Substitutions in a nanobody against a Bacteroidota glycosyl transferase domain

A lysine stands amid a run of glutamates on one helix of the target, a glycosyl transferase family 1 domain-containing protein from Bacteroidota. Two phenylalanines and a loop lie nearby. Every structure and binding effect described here was predicted by computation, not measured.

Target sequence: MIVPLFSGSGIRIKIIEGMALGKAIISTAIGAEGIDYKNGENILIANTPEEFLEAVEKCSESREFCNFIGSNARKLIEEKHNLDLITQKLEKFYKMVLEN

Starting nanobody: DVQLVESGGGSVQAGGSLRLSCAASGKISAFASVGWFRQAPGKEREGVAAGNIVRRTTYYADSVKGRFTVSLDNAENTVYLQMNSLKPEDTALYYCAATRAVGSRVLDPARYAYWGQGTQVTVSS

A model of the two together, with the target as the first chain:
Amino acid sequence: MIVPLFSGSGIRIKIIEGMALGKAIISTAIGAEGIDYKNGENILIANTPEEFLEAVEKCSESREFCNFIGSNARKLIEEKHNLDLITQKLEKFYKMVLEN
Amino acid sequence: DVQLVESGGGSVQAGGSLRLSCAASGKISAFASVGWFRQAPGKEREGVAAGNIVRRTTYYADSVKGRFTVSLDNAENTVYLQMNSLKPEDTALYYCAATRAVGSRVLDPARYAYWGQGTQVTVSS
């Protein structure tokens, strides 16, 4: 379970780190901006105190709910990492071809 | 991964009643909200009645307040919609839906990720 993150220039990095660790993240939409998330699947978006309370209560009541969100969060980060690796491999291949 | 299957639709005269059922393949308690939506021909899908599972509260469209009741049976893993005093304007394809997204707007179809295929309700005058 993850403590809600509200603001700060480093907040997006903390969200990505938590997602990579398989944690269930509760964030504002502004805090998660730039992450290609799906609310209710790999992150919980809460923009009001009432929504944050609801998300925290659900995660507290249901370990299975938390685990679902967290495992999908890690899957999202892993998919992004795999795309970066594929891109790096293509760049290396094209450099090798052009040098010869 | 969760399948929702509606049943209980049919034809009824105005003033009549129907009870819709929605059976889930997974635990309904694993969601933050579940509810009923409807779509008449040529219209957008609209929220009818929904429950917030965490807060244990129910929400209704103004057009159905006092006539429709949504309820959840955790033991049967089933969501019900009791529809009383039916009007021809209630004629529509009725869907069961669920989401893990929290918050208000539980009657907004855009917040729901899991949908059944629908059951037809036809109310004749």

Numbering is sequential along each chain, with no antibody scheme. Substituted residues always belong to the nanobody, and the residues they touch belong to the target. Each mutant was built on and compared with the reference, the best design up to that point.

Mutant 1. In CDR1, serine 29 went to threonine and alanine 30 to proline. The serine's backbone had hydrogen-bonded to target Lys58, while the alanine had grazed Lys58 and Phe65. The pair was expected to reduce affinity. Those contacts persisted, so they did not explain the loss.

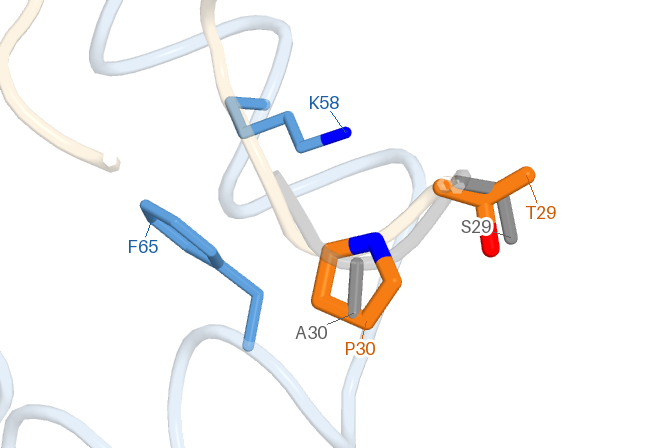
Serine 29 to threonine and alanine 30 to proline near Lys58 and Phe65, with old side chains gray, new ones orange and target residues blue. In every panel, a dashed line is a polar contact in that particular model; only those that persist from model to model count as bonds in the text.

Mutant 2. In CDR3, arginine 100 and valine 102 both became phenylalanine, and glycine 103 became threonine. The arginine had rested against target Gly40, Phe65 and Phe68, the valine against Glu54 and Ala55, and the glycine's backbone had bonded to Glu54. By the model, this mutant was far less likely to bind. No reliable complex emerged, perhaps because the reshaped loop no longer fitted.

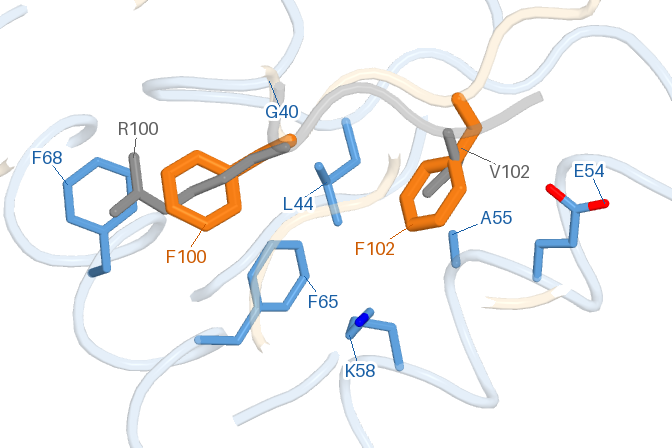
Arginine 100 and valine 102 to phenylalanine, with target Glu54, Ala55, Phe65 and Phe68.

Mutant 3. CDR3 changed alanine 101 to arginine and valine 102 to alanine. The former had touched target Asn39, the latter Glu54 and Ala55. A much weaker binder was expected. Its placement was uncertain, and either added bulk or lost packing could have been responsible.

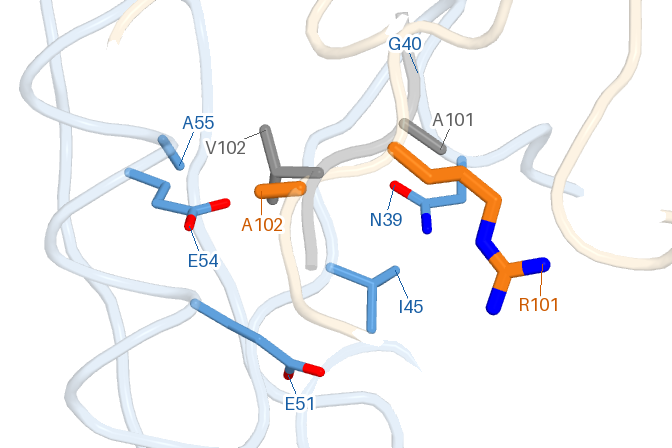
Alanine 101 to arginine and valine 102 to alanine, near target Asn39, Glu54 and Ala55.

Mutant 4. Isoleucine 53 to aspartate, in CDR2, accompanied arginine 100 to methionine. The isoleucine had brushed target Lys58, and the arginine had met Gly40, Phe65 and Phe68. The substitutions were expected to hurt. No dependable pose was found. Methionine lacks the flat, charged tip with which arginine can engage aromatic rings, which may have mattered.

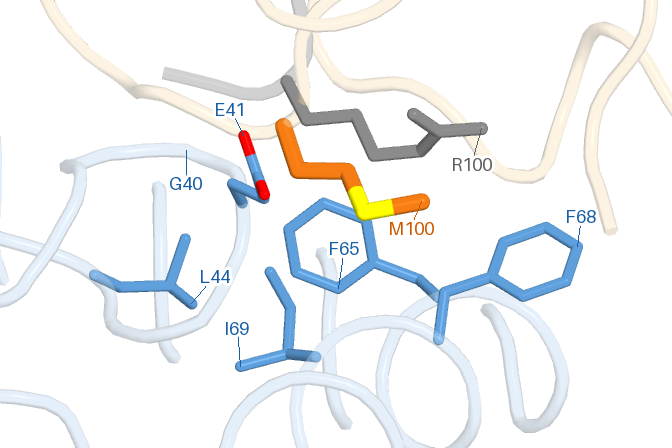
Arginine 100 to methionine beside target Gly40, Phe65 and Phe68.

Mutant 5. The substitutions were phenylalanine 31 to arginine (CDR1), arginine 55 to glycine (CDR2) and valine 102 to glutamate. The phenylalanine's backbone had bonded to target Lys58, the arginine had skimmed Glu54, and the valine had touched Glu54 and Ala55. Affinity was expected to fall sharply. The model could not place the nanobody confidently; an acid beside target Glu54 was one plausible cause.

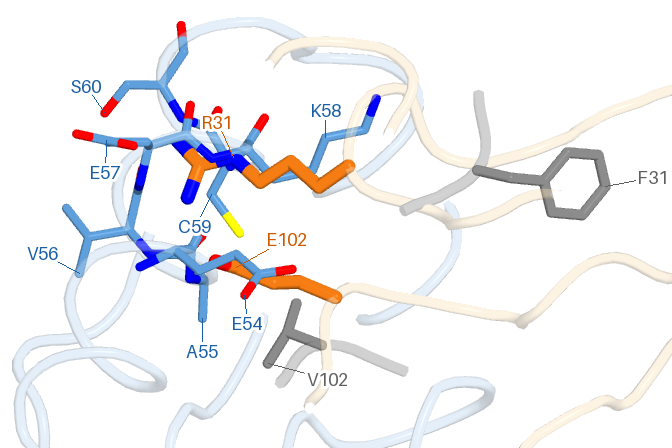
Valine 102 to glutamate and phenylalanine 31 to arginine, laid onto the reference pose near target Glu54, Ala55 and Lys58.

Mutant 6. Asparagine 52 to histidine, in CDR2, came with valine 102 to tyrosine. The asparagine had hydrogen-bonded to target Glu54, which the valine also touched. Together they were expected to hurt badly. No convincing arrangement resulted, possibly because two rings crowded that glutamate.

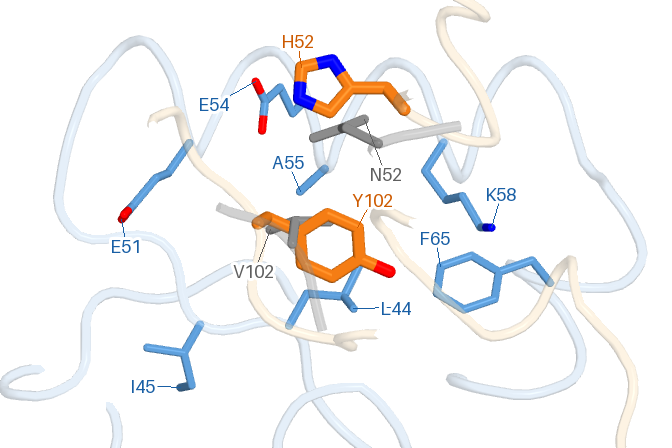
Asparagine 52 to histidine and valine 102 to tyrosine around target Glu54 and Ala55.

Mutant 7. Alanine 30, on the fringe of target Lys58 and Phe65, became leucine. Glycine 103, backbone-bonded to Glu54, became lysine. The model made this mutant less likely to bind. The leucine reached target Glu64 and Phe65, and nanobody Lys27 and Arg55 gained salt bridges. However, the new lysine lost the backbone bond and nanobody Tyr114 stopped packing against target Glu41, which may have outweighed those gains.

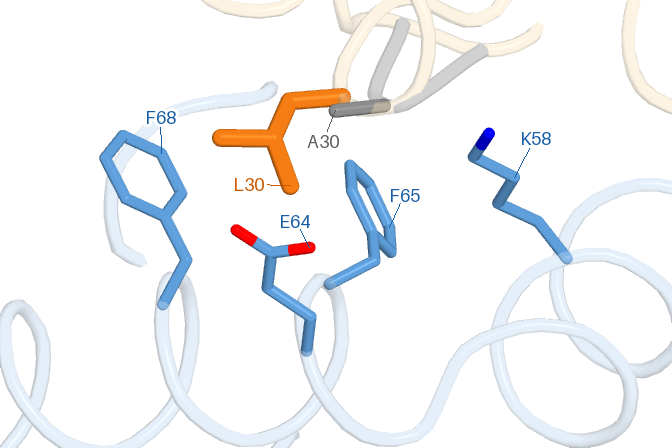
Alanine 30 to leucine near target Glu64 and Phe65.

Mutant 8. Alanine 30 went to asparagine and isoleucine 53 to glutamate. Both had lightly touched target Lys58, and the alanine also Phe65. The pair was expected to enhance affinity and became the reference. The asparagine hydrogen-bonded to target Ser62 and Glu64, nanobody Asp1 reached Phe68, and the glutamate still only brushed Lys58. An amide probably suited this polar edge, though neither substitution was tested alone.

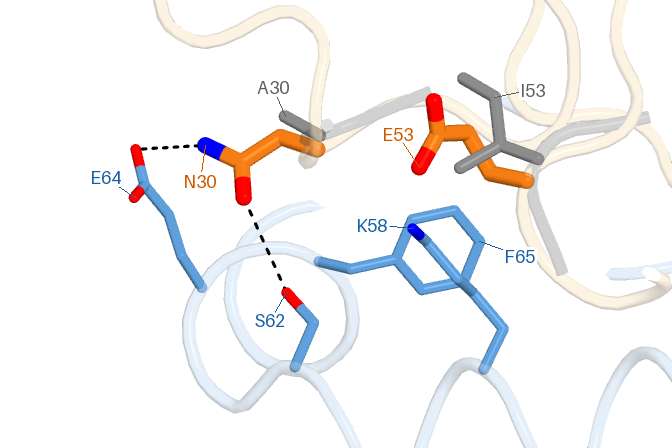
Alanine 30 to asparagine and isoleucine 53 to glutamate, with target Lys58, Ser62 and Glu64.

Mutant 9. Asparagine 30 to leucine joined valine 102 to phenylalanine and, also in CDR3, alanine 113 to serine. The asparagine had bonded to target Ser62 and Glu64, the valine had met Glu51, Glu54 and Ala55, and the alanine had grazed Glu41. A weaker binder was expected. The leucine met target Phe65 and Phe68, the ring reached Leu44, and the serine found no lasting partner. Extra packing apparently did not repay the hydrogen bonds lost at nanobody positions 30 and 52.

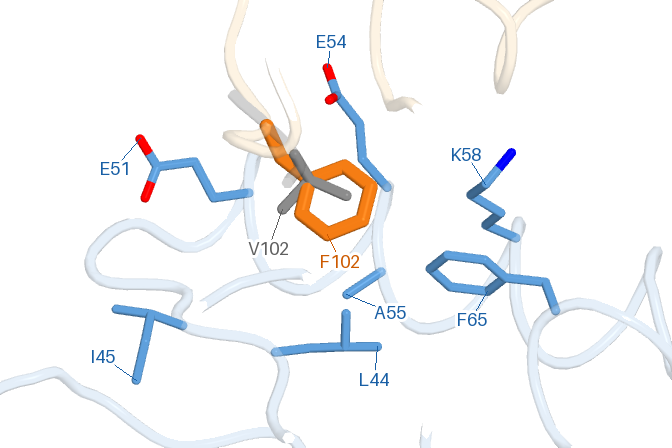
Valine 102 to phenylalanine among target Leu44, Glu51, Glu54, Ala55 and Lys58.

Mutant 10. Asparagine 30 to leucine and valine 102 to phenylalanine were repeated, now with valine 54 to lysine in CDR2. That valine had lain against target Glu54 and Lys58. The trio was expected to reduce affinity greatly. The lysine bonded to the backbone of target Glu61, but the same hydrogen bonds vanished, and nanobody Arg100 again traded Phe65 for Glu41. The contacts did not explain why this loss was larger.

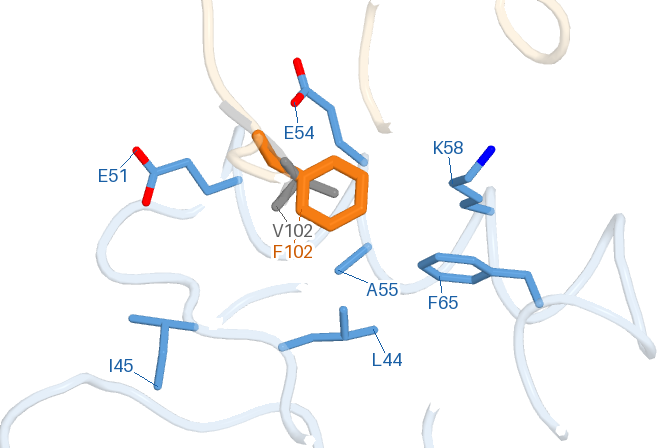
Valine 102 to phenylalanine beside target Leu44, Ala55, Lys58 and Phe65.

Mutant 11. Valine 54 to lysine was paired with arginine 100 to phenylalanine. The valine had contacted target Glu54 and Lys58, the arginine Gly40, Phe65 and Phe68. Binding was far less likely, by the model. As with every earlier replacement of Arg100, the pose was unresolved, suggesting that the arginine mattered.

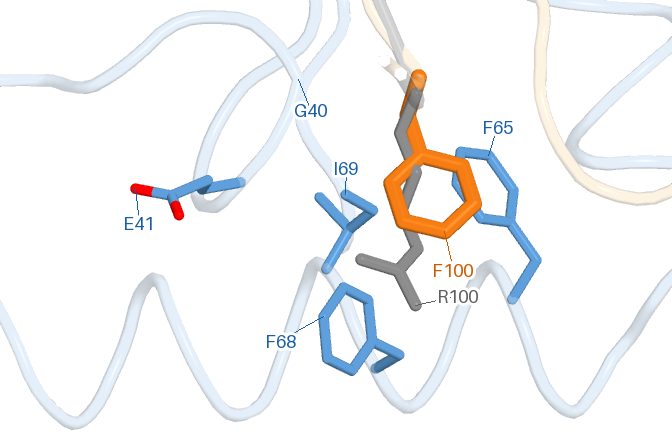
Arginine 100 to phenylalanine near target Gly40, Phe65 and Phe68.

Mutant 12. This combined asparagine 52 to arginine, valine 54 to lysine and alanine 113 to serine. The asparagine had bonded to target Glu54, the valine had met Glu54 and Lys58, and the alanine had skimmed Glu41. A stronger binder was expected, and all three were carried into the new reference. The arginine formed salt bridges with target Glu50 and Glu54, the lysine formed one with Glu61, and the serine hydrogen-bonded to Glu41. Nanobody Glu53 and Arg55 also paired with target Lys58 and Glu50, respectively. Matching charges along the helix was the likely benefit, with no single substitution isolated.

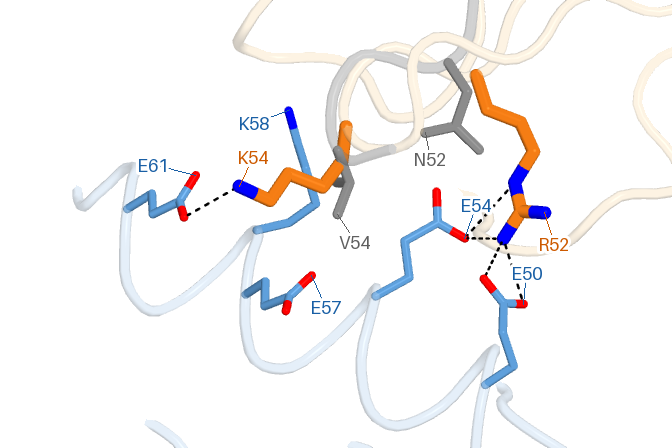
Asparagine 52 to arginine and valine 54 to lysine along target Glu50, Glu54, Glu57, Lys58 and Glu61.

Mutant 13. Arginine 52, paired with target Glu50 and Glu54, became tyrosine. Serine 113, bonded to Glu41, became lysine. These substitutions were expected to hurt severely. The complex was poorly defined, perhaps partly because tyrosine cannot form salt bridges.

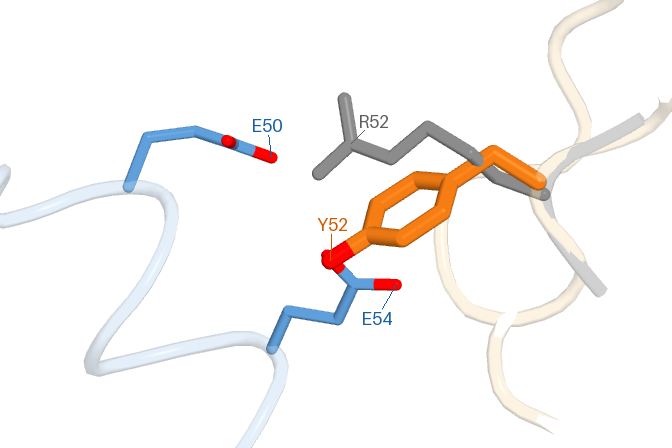
Arginine 52 to tyrosine, laid onto the reference pose beside target Glu50 and Glu54.

Mutant 14. Arginine 52 went to glutamine and arginine 55 to aspartate. Both had formed salt bridges with target Glu50, the first also with Glu54 and the second with Glu57. A far weaker binder was expected. No trustworthy pose remained, consistent with removing two positive charges and facing the glutamates with an acid.

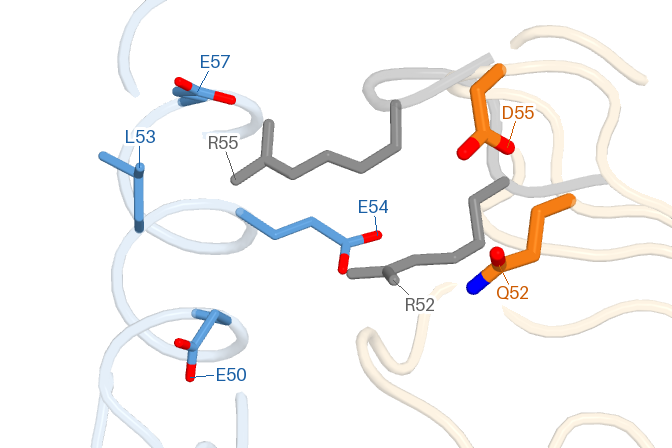
Arginine 52 to glutamine and arginine 55 to aspartate, opposite target Glu50, Glu54 and Glu57.

Mutant 15. Glutamate 53 to arginine came with tyrosine 114 to asparagine in CDR3. The glutamate had paired with target Lys58, and the tyrosine had bonded to and rested on Glu41. Expected affinity dropped steeply. The arginine took target Glu61 from nanobody Lys54 but sat close to the like-charged Lys58, which lost its bond to nanobody Phe31. The asparagine hardly reached Glu41. Repulsion and lost contacts probably both contributed.

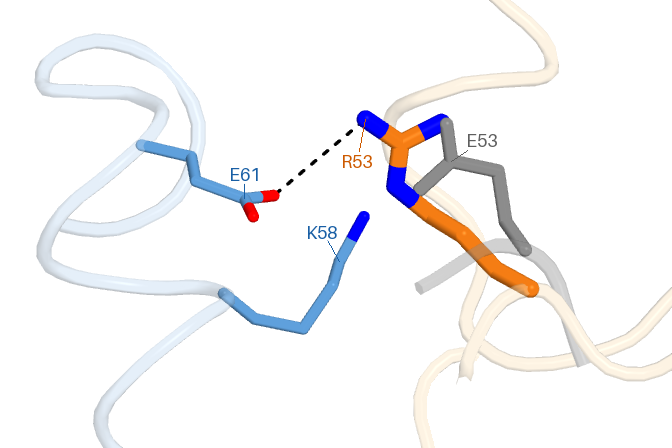
Glutamate 53 to arginine near target Lys58 and Glu61.

Mutant 16. Arginine 52 became tyrosine and glutamate 53 became proline. The former had paired with target Glu50 and Glu54, the latter with Lys58. By the model, binding became much less likely. The pose was uncertain; neither replacement could supply salt bridges, and proline may have distorted the loop.

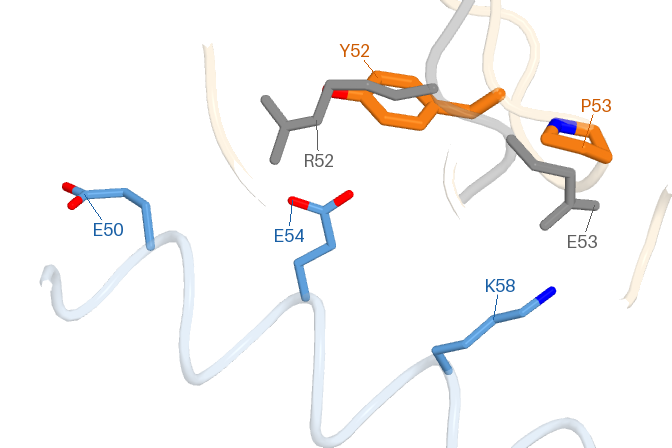
Arginine 52 to tyrosine and glutamate 53 to proline, with target Glu50, Glu54 and Lys58.

The best design was mutant 12, carrying Asn30, Arg52, Glu53, Lys54 and Ser113. It was expected to be a much stronger binder than the starting nanobody, with moderate confidence in its predicted interface.

Final nanobody: DVQLVESGGGSVQAGGSLRLSCAASGKISNFASVGWFRQAPGKEREGVAAGREKRRTTYYADSVKGRFTVSLDNAENTVYLQMNSLKPEDTALYYCAATRAVGSRVLDPARYSYWGQGTQVTVSS

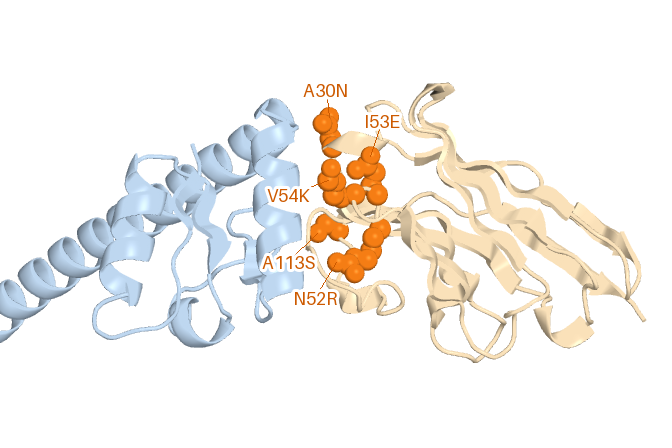
The final complex, with the target pale blue, the nanobody pale orange and side chains differing from the start as orange spheres.

The predictions favored a CDR2 that complemented the helix's charges: long, basic side chains at nanobody positions 52, 54 and 55 for target Glu50, Glu54, Glu57 and Glu61, and glutamate at 53 for Lys58. In CDR1, they favored backbone bonds from positions 29 and 31 to target Lys58, and an amide at 30 for Ser62 and Glu64. In CDR3, they favored keeping Arg100 against the target's phenylalanines, compact Ala101, Val102 and Gly103, and hydroxyls at 113 and 114 for target Glu41. They disfavored like charges facing each other, losing the CDR2 salt bridges, rings at 100 or 102, and trading hydrogen bonds for hydrophobic bulk. Because substitutions always came in groups, each preference remained an inference.